The target is an FAD:protein FMN transferase from Streptomyces.

Target sequence: MKGWSVQRGADLLAAAGARRFCLNAGGDVVAAGGPWRVGVRHPEHADRLCTVLHLTDGAVATSARYERGDHILDGRTGRPATGLLSLTVVAPTLTEADTVATAAFALGREGIDWAAARPGCEVFAVDADRRVVRTSGFRTAGALREPAV

Starting binder sequence: DELPFYVKKKKIYPSGRGYIRLTLRNKDGEKFVADVWFPPDKQEKILNAIIELIKLTDDVSPSDVELFIFTSD

A model of the two together, with the target as the first chain:
């Protein structure tokens, strides 16, 4: 939730009596009353999705190199700092999802297992070799794909 | 600047349930999308909540707001 309070928006809607909604701010998501299909951005192609998450309730946050303008795999200074291109977390709240995603991304490959051990968290990560690692509870439909046209 | 934004209203979903899609863009081009379903008796409260959400979202110009409202007849 960079410039917006997505959780605050969800709280306003719930207080007004909405029971089914999905708020998405730049990949930070809060959803209720699903099912919802939530796109996970491809870490190297901003106009593509690397997967689609199926979410009934909860929140989603992603930490990635592309969010800071850094390019993936800058080998000129040595090895990639974290070994991950992106890491997406599903959690009961956006605060949890964002906190866990940020910390786990900074830890790199070891951050995947660390995040997965957090209560109520599911993880989807793309490493520097473009391999996908995900927890079994991170429900997806379809792998990496491109727009038809 | 921070002037009131232009809101489009369109009725294209004649059901017993209300639906709103809100799309905003901030000055950096970051997109916010809200999809909300609500029972008909909550329509006014939901619309007020959407207006409050728009007012609380800084850096939104009027030209970057799209609001589609689908209500029952």
């Amino acid at each position: 939730m960079k410039g917006w309070s997505v959780q605050r928006g969800a709280d306003l809607l719930a207080a007004a009596g909405a029971r089914r909604f999905c708020l998405n701010a730049g990949g930070d998501v809060v959803a209720a009353g699903g099912p919802w299909r939530v796109g996970v951005r491809h870490p190297e192609h901003a106009d593509r999705l690397c997967t689609v998450l199926h979410l009934t309730d909860g929140a989603v946050a992603t930490s990635a190199r592309y969010e800071r303008g850094d390019h993936i795999l800058d080998g000129r200074t040595g090895r990639p700092a974290t070994g991950l291109l992106s890491l997406t977390v599903v959690a009961p709240t956006l605060t949890e999802a964002d906190t866990v995603a940020t910390a786990a991304f900074a830890l790199g490959r070891e951050g995947i297992d660390w995040a997965a051990a957090r209560p109520g968290c599911e993880v989807f990560a793309v490493d520097a070799d473009r391999r996908v690692v995900r927890t079994s509870g991170f429900r997806t439909a379809g792998a990496l794909r491109e727009p038809a046209v | 600047d921070e002037l009131p934004f232009y809101v489009k209203k369109k009725k294209i979903y004649p059901s017993g349930r209300g639906y709103i899609r809100l799309t905003l863009r901030n000055k950096d081009g970051e997109k916010f999308v809200a999809d909300v379903w609500f029972p008909p008796d909550k329509q006014e409260k939901i619309l007020n909540a959407i207006i409050e959400l728009i007012k609380l979202t800084d850096d939104v110009s009027p030209s970057d707001v799209e609001l589609f409202i689908f209500t029952s007849d």

Every structure and binding effect here comes from computation rather than measurement.

## Trial 1: V33T/L53S

Once we make V33T/L53S, the binder is predicted to grip the target far more loosely than our first reference, the starting design. In that design, V33 on the binder's third strand forms a backbone hydrogen bond with target N24, and L53 on its helix rests against target G9. The variant has no reliable placement on the target. Both mutations make a greasy side chain polar, which may undermine the fold or the interface. We keep neither.

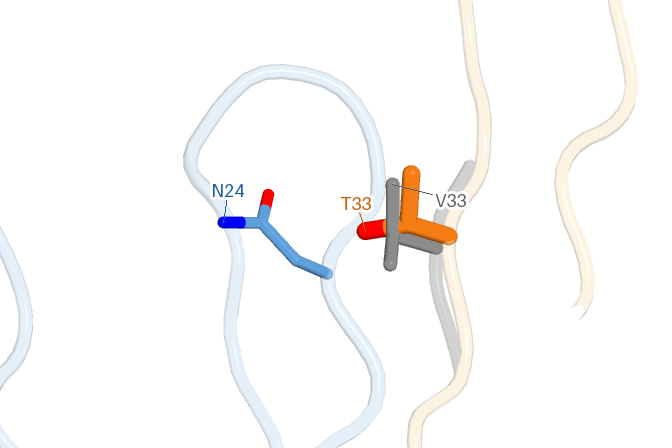
Binder V33T beside target N24, with the old side chain in gray, the new one in orange and target residues in blue. Only one of the repeated predictions is pictured each time, with dashes for its possible hydrogen bonds; a bond that most other predictions lack is treated as absent in the text.

## Trial 2: F32V/D35I

F32V/D35I is computed to be strongly unfavorable for binding. Binder F32 spreads its ring across target W4, L23 and A25, whereas valine reaches only A25, and binder A34 loses touch with L23 as well. I35 preserves the aspartate's backbone bond to target C22 and its contact with W36. The thinner hydrophobic cover around position 32 is the likelier problem, though the pair doesn't isolate it. The reference stands.

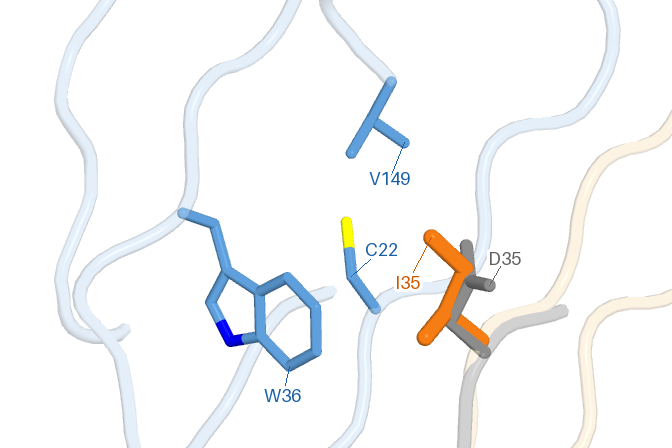
Binder D35I with target C22, W36 and V149.

## Trial 3: R25Y/K31E

When we apply R25Y/K31E, contact with the target is expected to weaken sharply. Binder R25, on the second strand, only grazes target W4, and K31, on the third, bonds to target G26 through its backbone. Glutamate could in principle make that same bond, yet the variant finds no dependable pose. The old contacts don't explain this, and we drop both mutations.

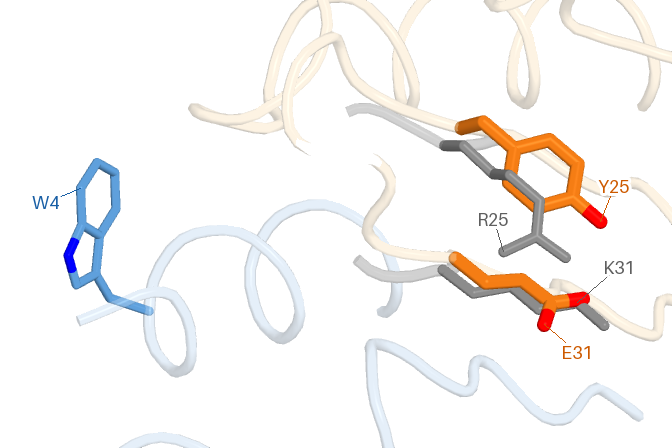
Binder R25Y and K31E with target W4.

## Trial 4: D35E/L53I

The D35E/L53I variant is predicted to bind more strongly than the reference. E35 does what the aspartate did, bonding to the backbone of target C22 and lying against W36. On the binder's helix, I53 keeps the contact with target G9 and adds L13. Isoleucine branches closer to the backbone than leucine, which may fit this hydrophobic face of the target's helix better, though we can't divide the credit. Both mutations enter the reference.

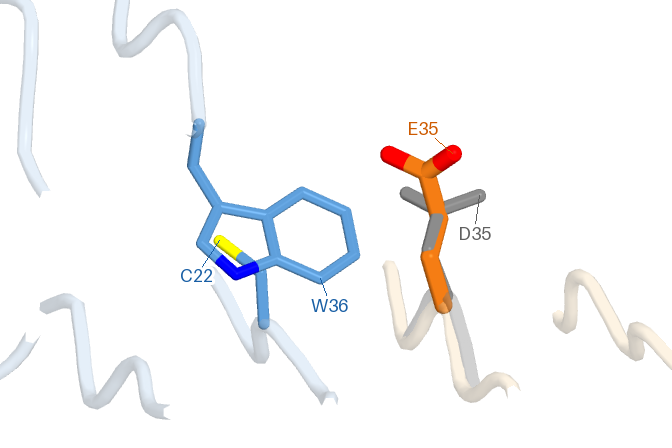
Binder D35E with target C22 and W36.

## Trial 5: K42E/K45D

If we go ahead with K42E/K45D, the reference is expected to remain the better binder by far. Both lysines sit on the binder's helix, where K45 leans on target A16 and K42 just brushes it. With two acids there, no trustworthy pose emerges. Aspartate lacks lysine's long hydrocarbon stem and is a poor helix former, and the double charge reversal may also matter. We discard the pair.

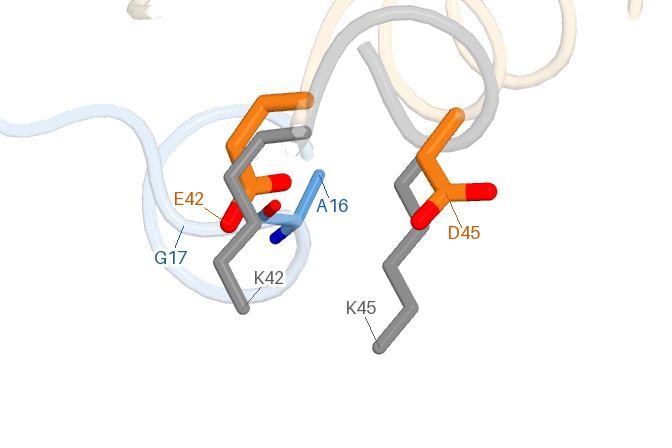
Binder K42E and K45D near target A16 and G17, with the variant laid onto the earlier design's pose.

## Trial 6: K45V/A49Y

With K45V/A49Y in place, the modelled grip is much looser than the reference's. V45 still meets target A16, as the lysine did. Binder A49 nestles against target L12 and L13, but tyrosine keeps L12 and trades L13 for A16. Perhaps the ring is too large for the space between the helices, and valine's weak taste for helices could add to the cost. Neither mutation stays.

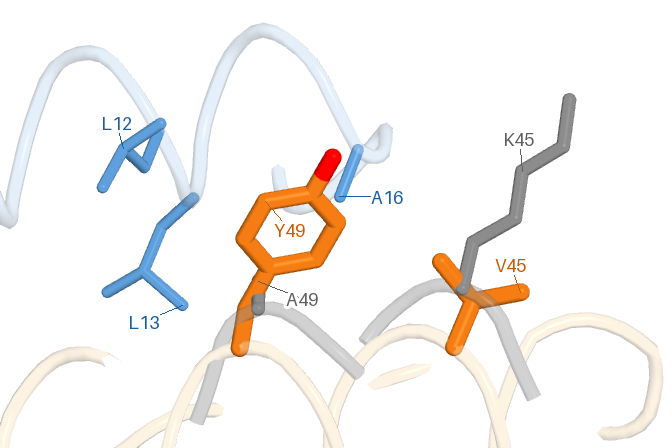
Binder K45V and A49Y with target L12, L13 and A16.

## Trial 7: W37F/T57F

We predict a favorable effect on binding from W37F/T57F. On the binder's third strand, F37 retains the tryptophan's backbone bond to target R20 and its contacts with R20 and W36, so a smaller ring seems sufficient. Binder position 57, in a loop, has no lasting contact with the target in either the reference or the variant. These contacts leave the gain unexplained. Both mutations join the reference.

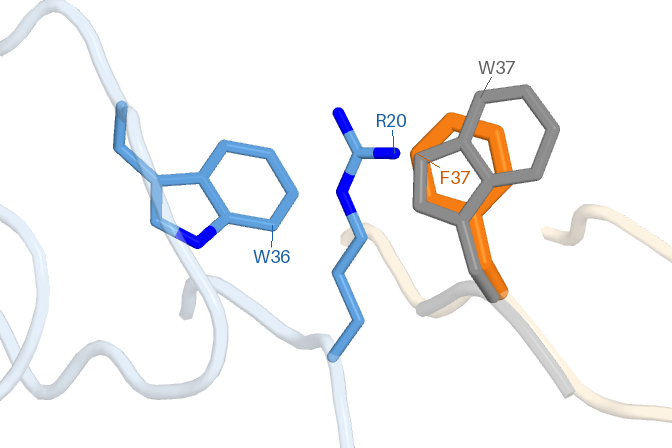
Binder W37F with target R20 and W36.

## Trial 8: F32L/E35R

Under F32L/E35R, modelled contact with the target should persist about unchanged. Binder F32 now covers target L23 and A25; leucine covers W4 and A25 instead, and binder A34 slips off L23. R35 keeps the backbone bond to target C22 and the contact with W36 despite its opposite charge, suggesting that charge matters little there. We stay with the reference.

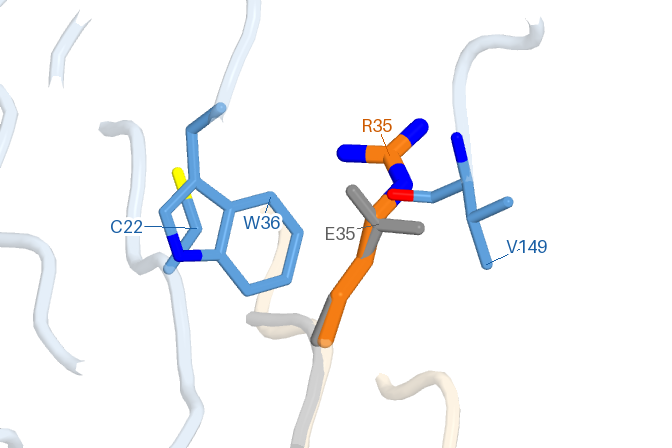
Binder E35R with target C22, W36 and V149.

## Trial 9: F32L/E35D

The F32L/E35D variant is expected to bind on par with the reference. This time L32 touches target L23 and A25, just like the phenylalanine, and D35 matches the glutamate at target C22 and W36. Binder A34 loses target L23 and binder E52 loses target L12, at no evident cost. Leucine seems large enough for position 32, where valine may not be. The reference is unchanged.

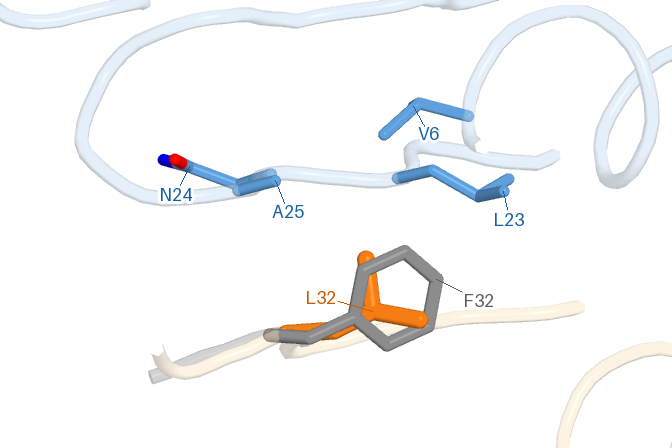
Binder F32L with target V6, L23, N24 and A25.

## Trial 10: L24I/E30S

If we make L24I/E30S, the reference is predicted to be outperformed as a binder. Neither binder position, 24 on the second strand or 30 on the third, touches the target consistently before or after, so the contacts offer no explanation. Isoleucine suits strands well and might steady the binder's sheet, but that is conjecture. We carry both mutations forward.

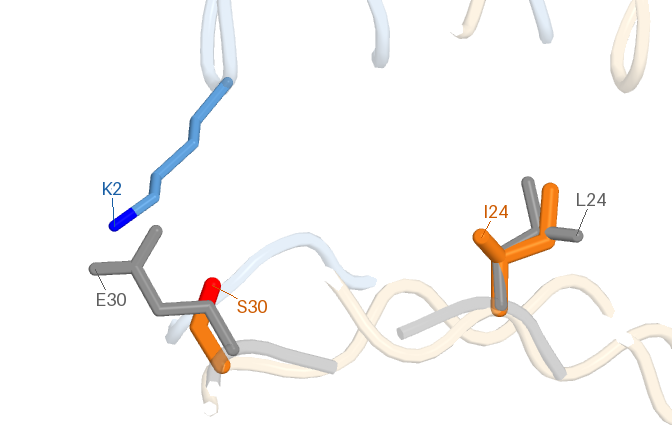
Binder L24I and E30S with target K2.

## Trial 11: F37S/A49L

Once F37S/A49L is made, the predicted grip is looser than the reference's. S37 keeps the backbone bond and contact with target R20 but cannot reach W36 as the ring did. L49 touches target L12 and L13, as alanine did, yet binder E52 loses L12, and binder I53 loses both G9 and L12. The larger side chain may be propping the helices apart, so either mutation could be responsible. We keep neither.

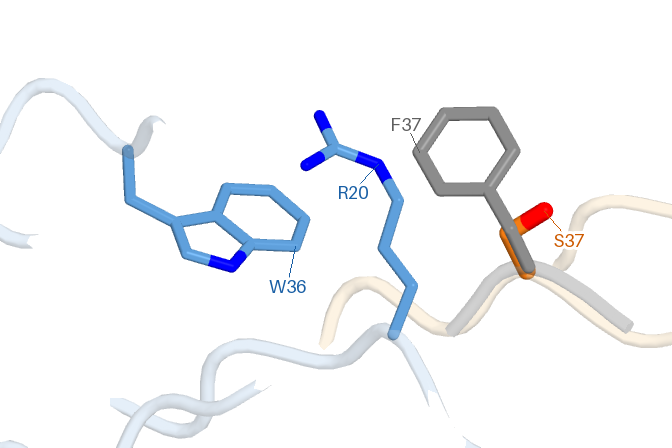
Binder F37S with target R20 and W36.

## Trial 12: K9R/R17I

K9R/R17I has essentially no computed effect on binding. Position 9, on the binder's first strand, makes no regular target contact as lysine or arginine. Binder R17, in a loop, sits near another positive charge, target R20. Isoleucine removes that pairing and gains no stable contact, so any repulsion was probably mild. The reference holds.

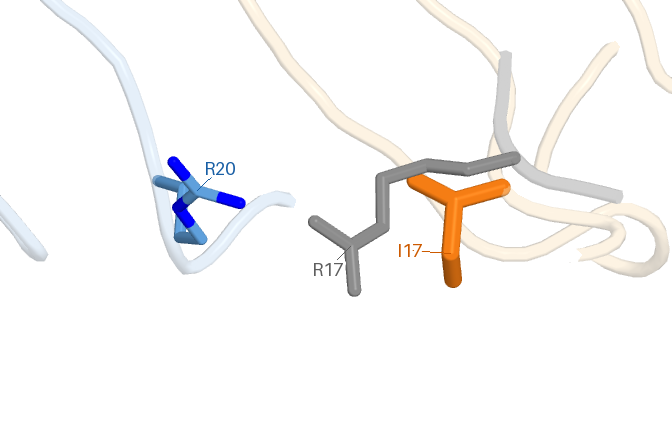
Binder R17I with target R20.

## Trial 13: V33I/S61D

When V33I/S61D is applied, predicted binding stays roughly where it is. I33 makes the valine's backbone bond to target N24, as we might expect of another branched, strand-friendly hydrophobe. Binder loop position 61 has no settled target contact as serine or aspartate. Binder K42 picks up a contact with target G17, without apparent benefit. We leave both mutations behind.

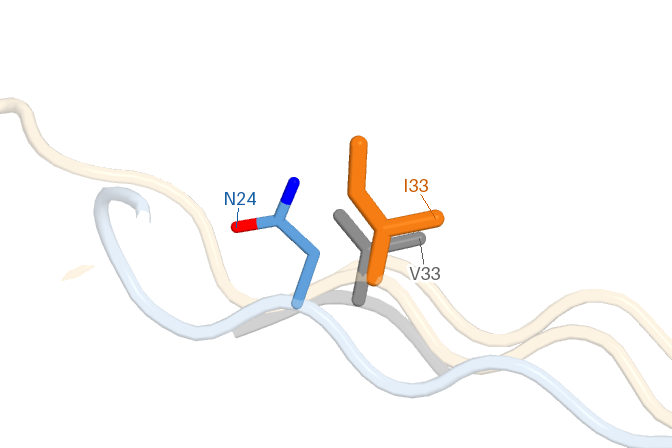
Binder V33I with target N24.

## Trial 14: V33S/V36E

The V33S/V36E variant is computed to bind far more weakly than the reference. Binder V33 bonds to the backbone of target N24, and V36 sits against target L13 and F21. The variant cannot be placed with any confidence. Burying a glutamate among those hydrophobic residues would be costly, and serine may loosen the strand, echoing the threonine of trial 1. Both are dropped.

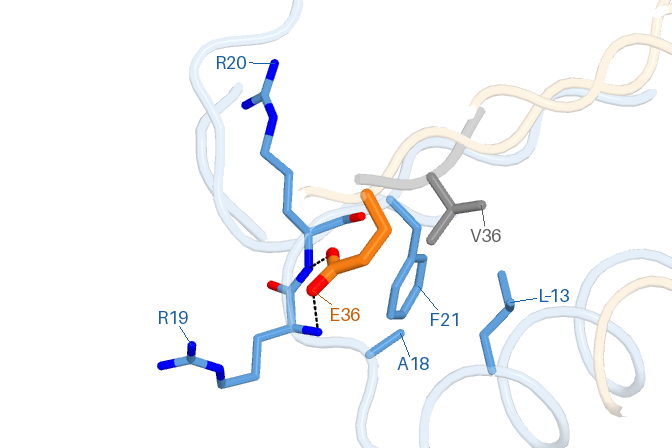
Binder V36E with target L13, A18, R19, R20 and F21.

## Trial 15: F37P/I53L

If F37P/I53L goes ahead, the reference is predicted to be the better binder. P37 still touches target R20 and W36, but the backbone bond to R20 is gone, consistent with proline having no amide hydrogen to donate. Binder I53 spans target G9, L12 and L13, while leucine reaches only G9. Binder A34, K45 and A49 also lose target L23, A16 and L12, respectively. Strand and helix both seem to suffer, and we retain the reference.

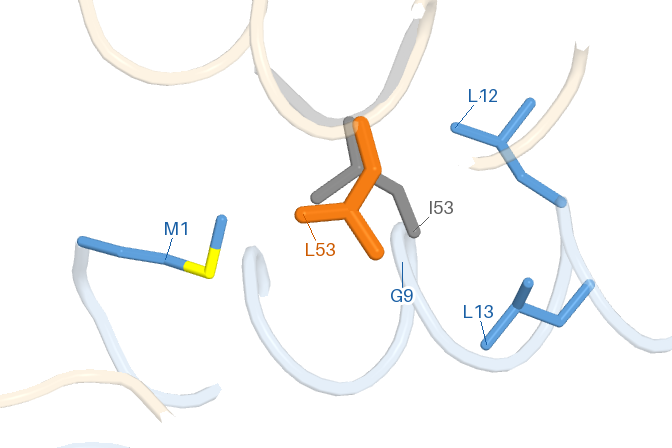
Binder I53L with target M1, G9, L12 and L13.

## Trial 16: K42V/I53V

Once we make K42V/I53V, the binder is expected to grip about as tightly as the reference. Binder K42 skims target A16, and valine skims A16 and G17. V53 keeps target L12 but gives up G9 and L13, and binder A49 loses L12 too. Fewer contacts bring no clear penalty, so a smaller branched hydrophobe may be enough at 53. Neither mutation is adopted.

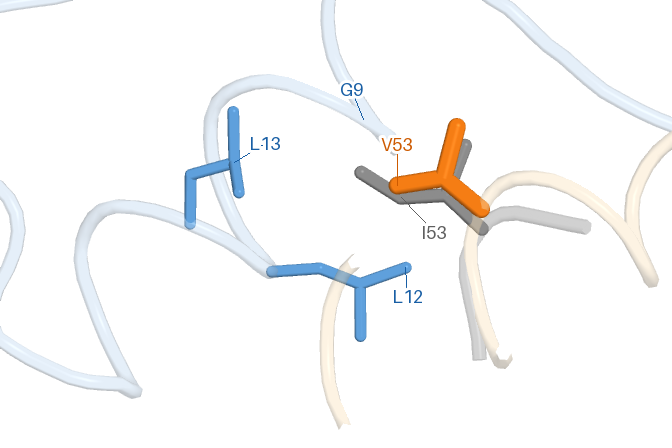
Binder I53V with target G9, L12 and L13.

## What this target wants

The best design overall is the one from trial 10, carrying L24I/E30S/D35E/W37F/L53I/T57F. It is predicted to bind far better than the start, with a confidently modelled interface.

Final binder sequence: DELPFYVKKKKIYPSGRGYIRLTIRNKDGSKFVAEVFFPPDKQEKILNAIIEIIKLFDDVSPSDVELFIFTSD

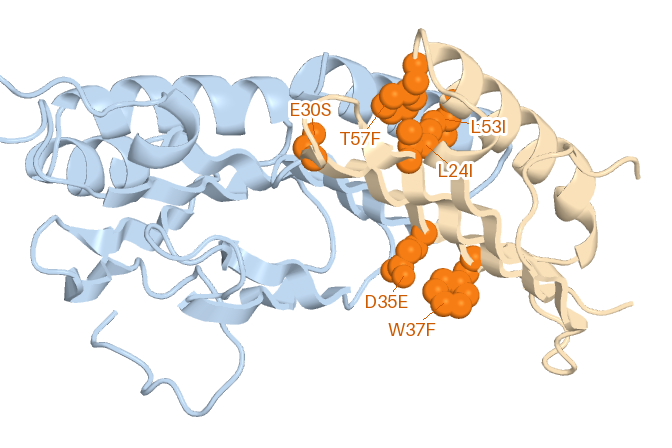
The whole final complex, with the target in pale blue, the binder in pale orange and the side chains that differ from the start as orange spheres.

The predictions favor a binder that pairs a strand with the target's strand and lays a helix against its helix. Binder positions 31, 33, 35 and 37 make backbone bonds to target G26, N24, C22 and R20. Along that strand, the models favor phenylalanine or leucine at 32 for the patch around target L23 and A25, valine or isoleucine at 33, and valine at 36 against target L13 and F21. Position 35 accepts either charge, while 37 does well with an aromatic ring against target R20 and W36.

On the binder's helix, the favored arrangement has K45 and I46 against target A16, a small alanine at 49 against target L12 and L13, and isoleucine or valine at 53. Binder E52 and L56 extend the contact to target L12 and R8.

Since every mutation came with a partner, the cautions are inferences. The predictions argue against polar side chains at binder positions 33, 36 and 53, valine at 32, serine or proline at 37, bulk at 49, and replacing the lysine at 31 or 45 with an acid.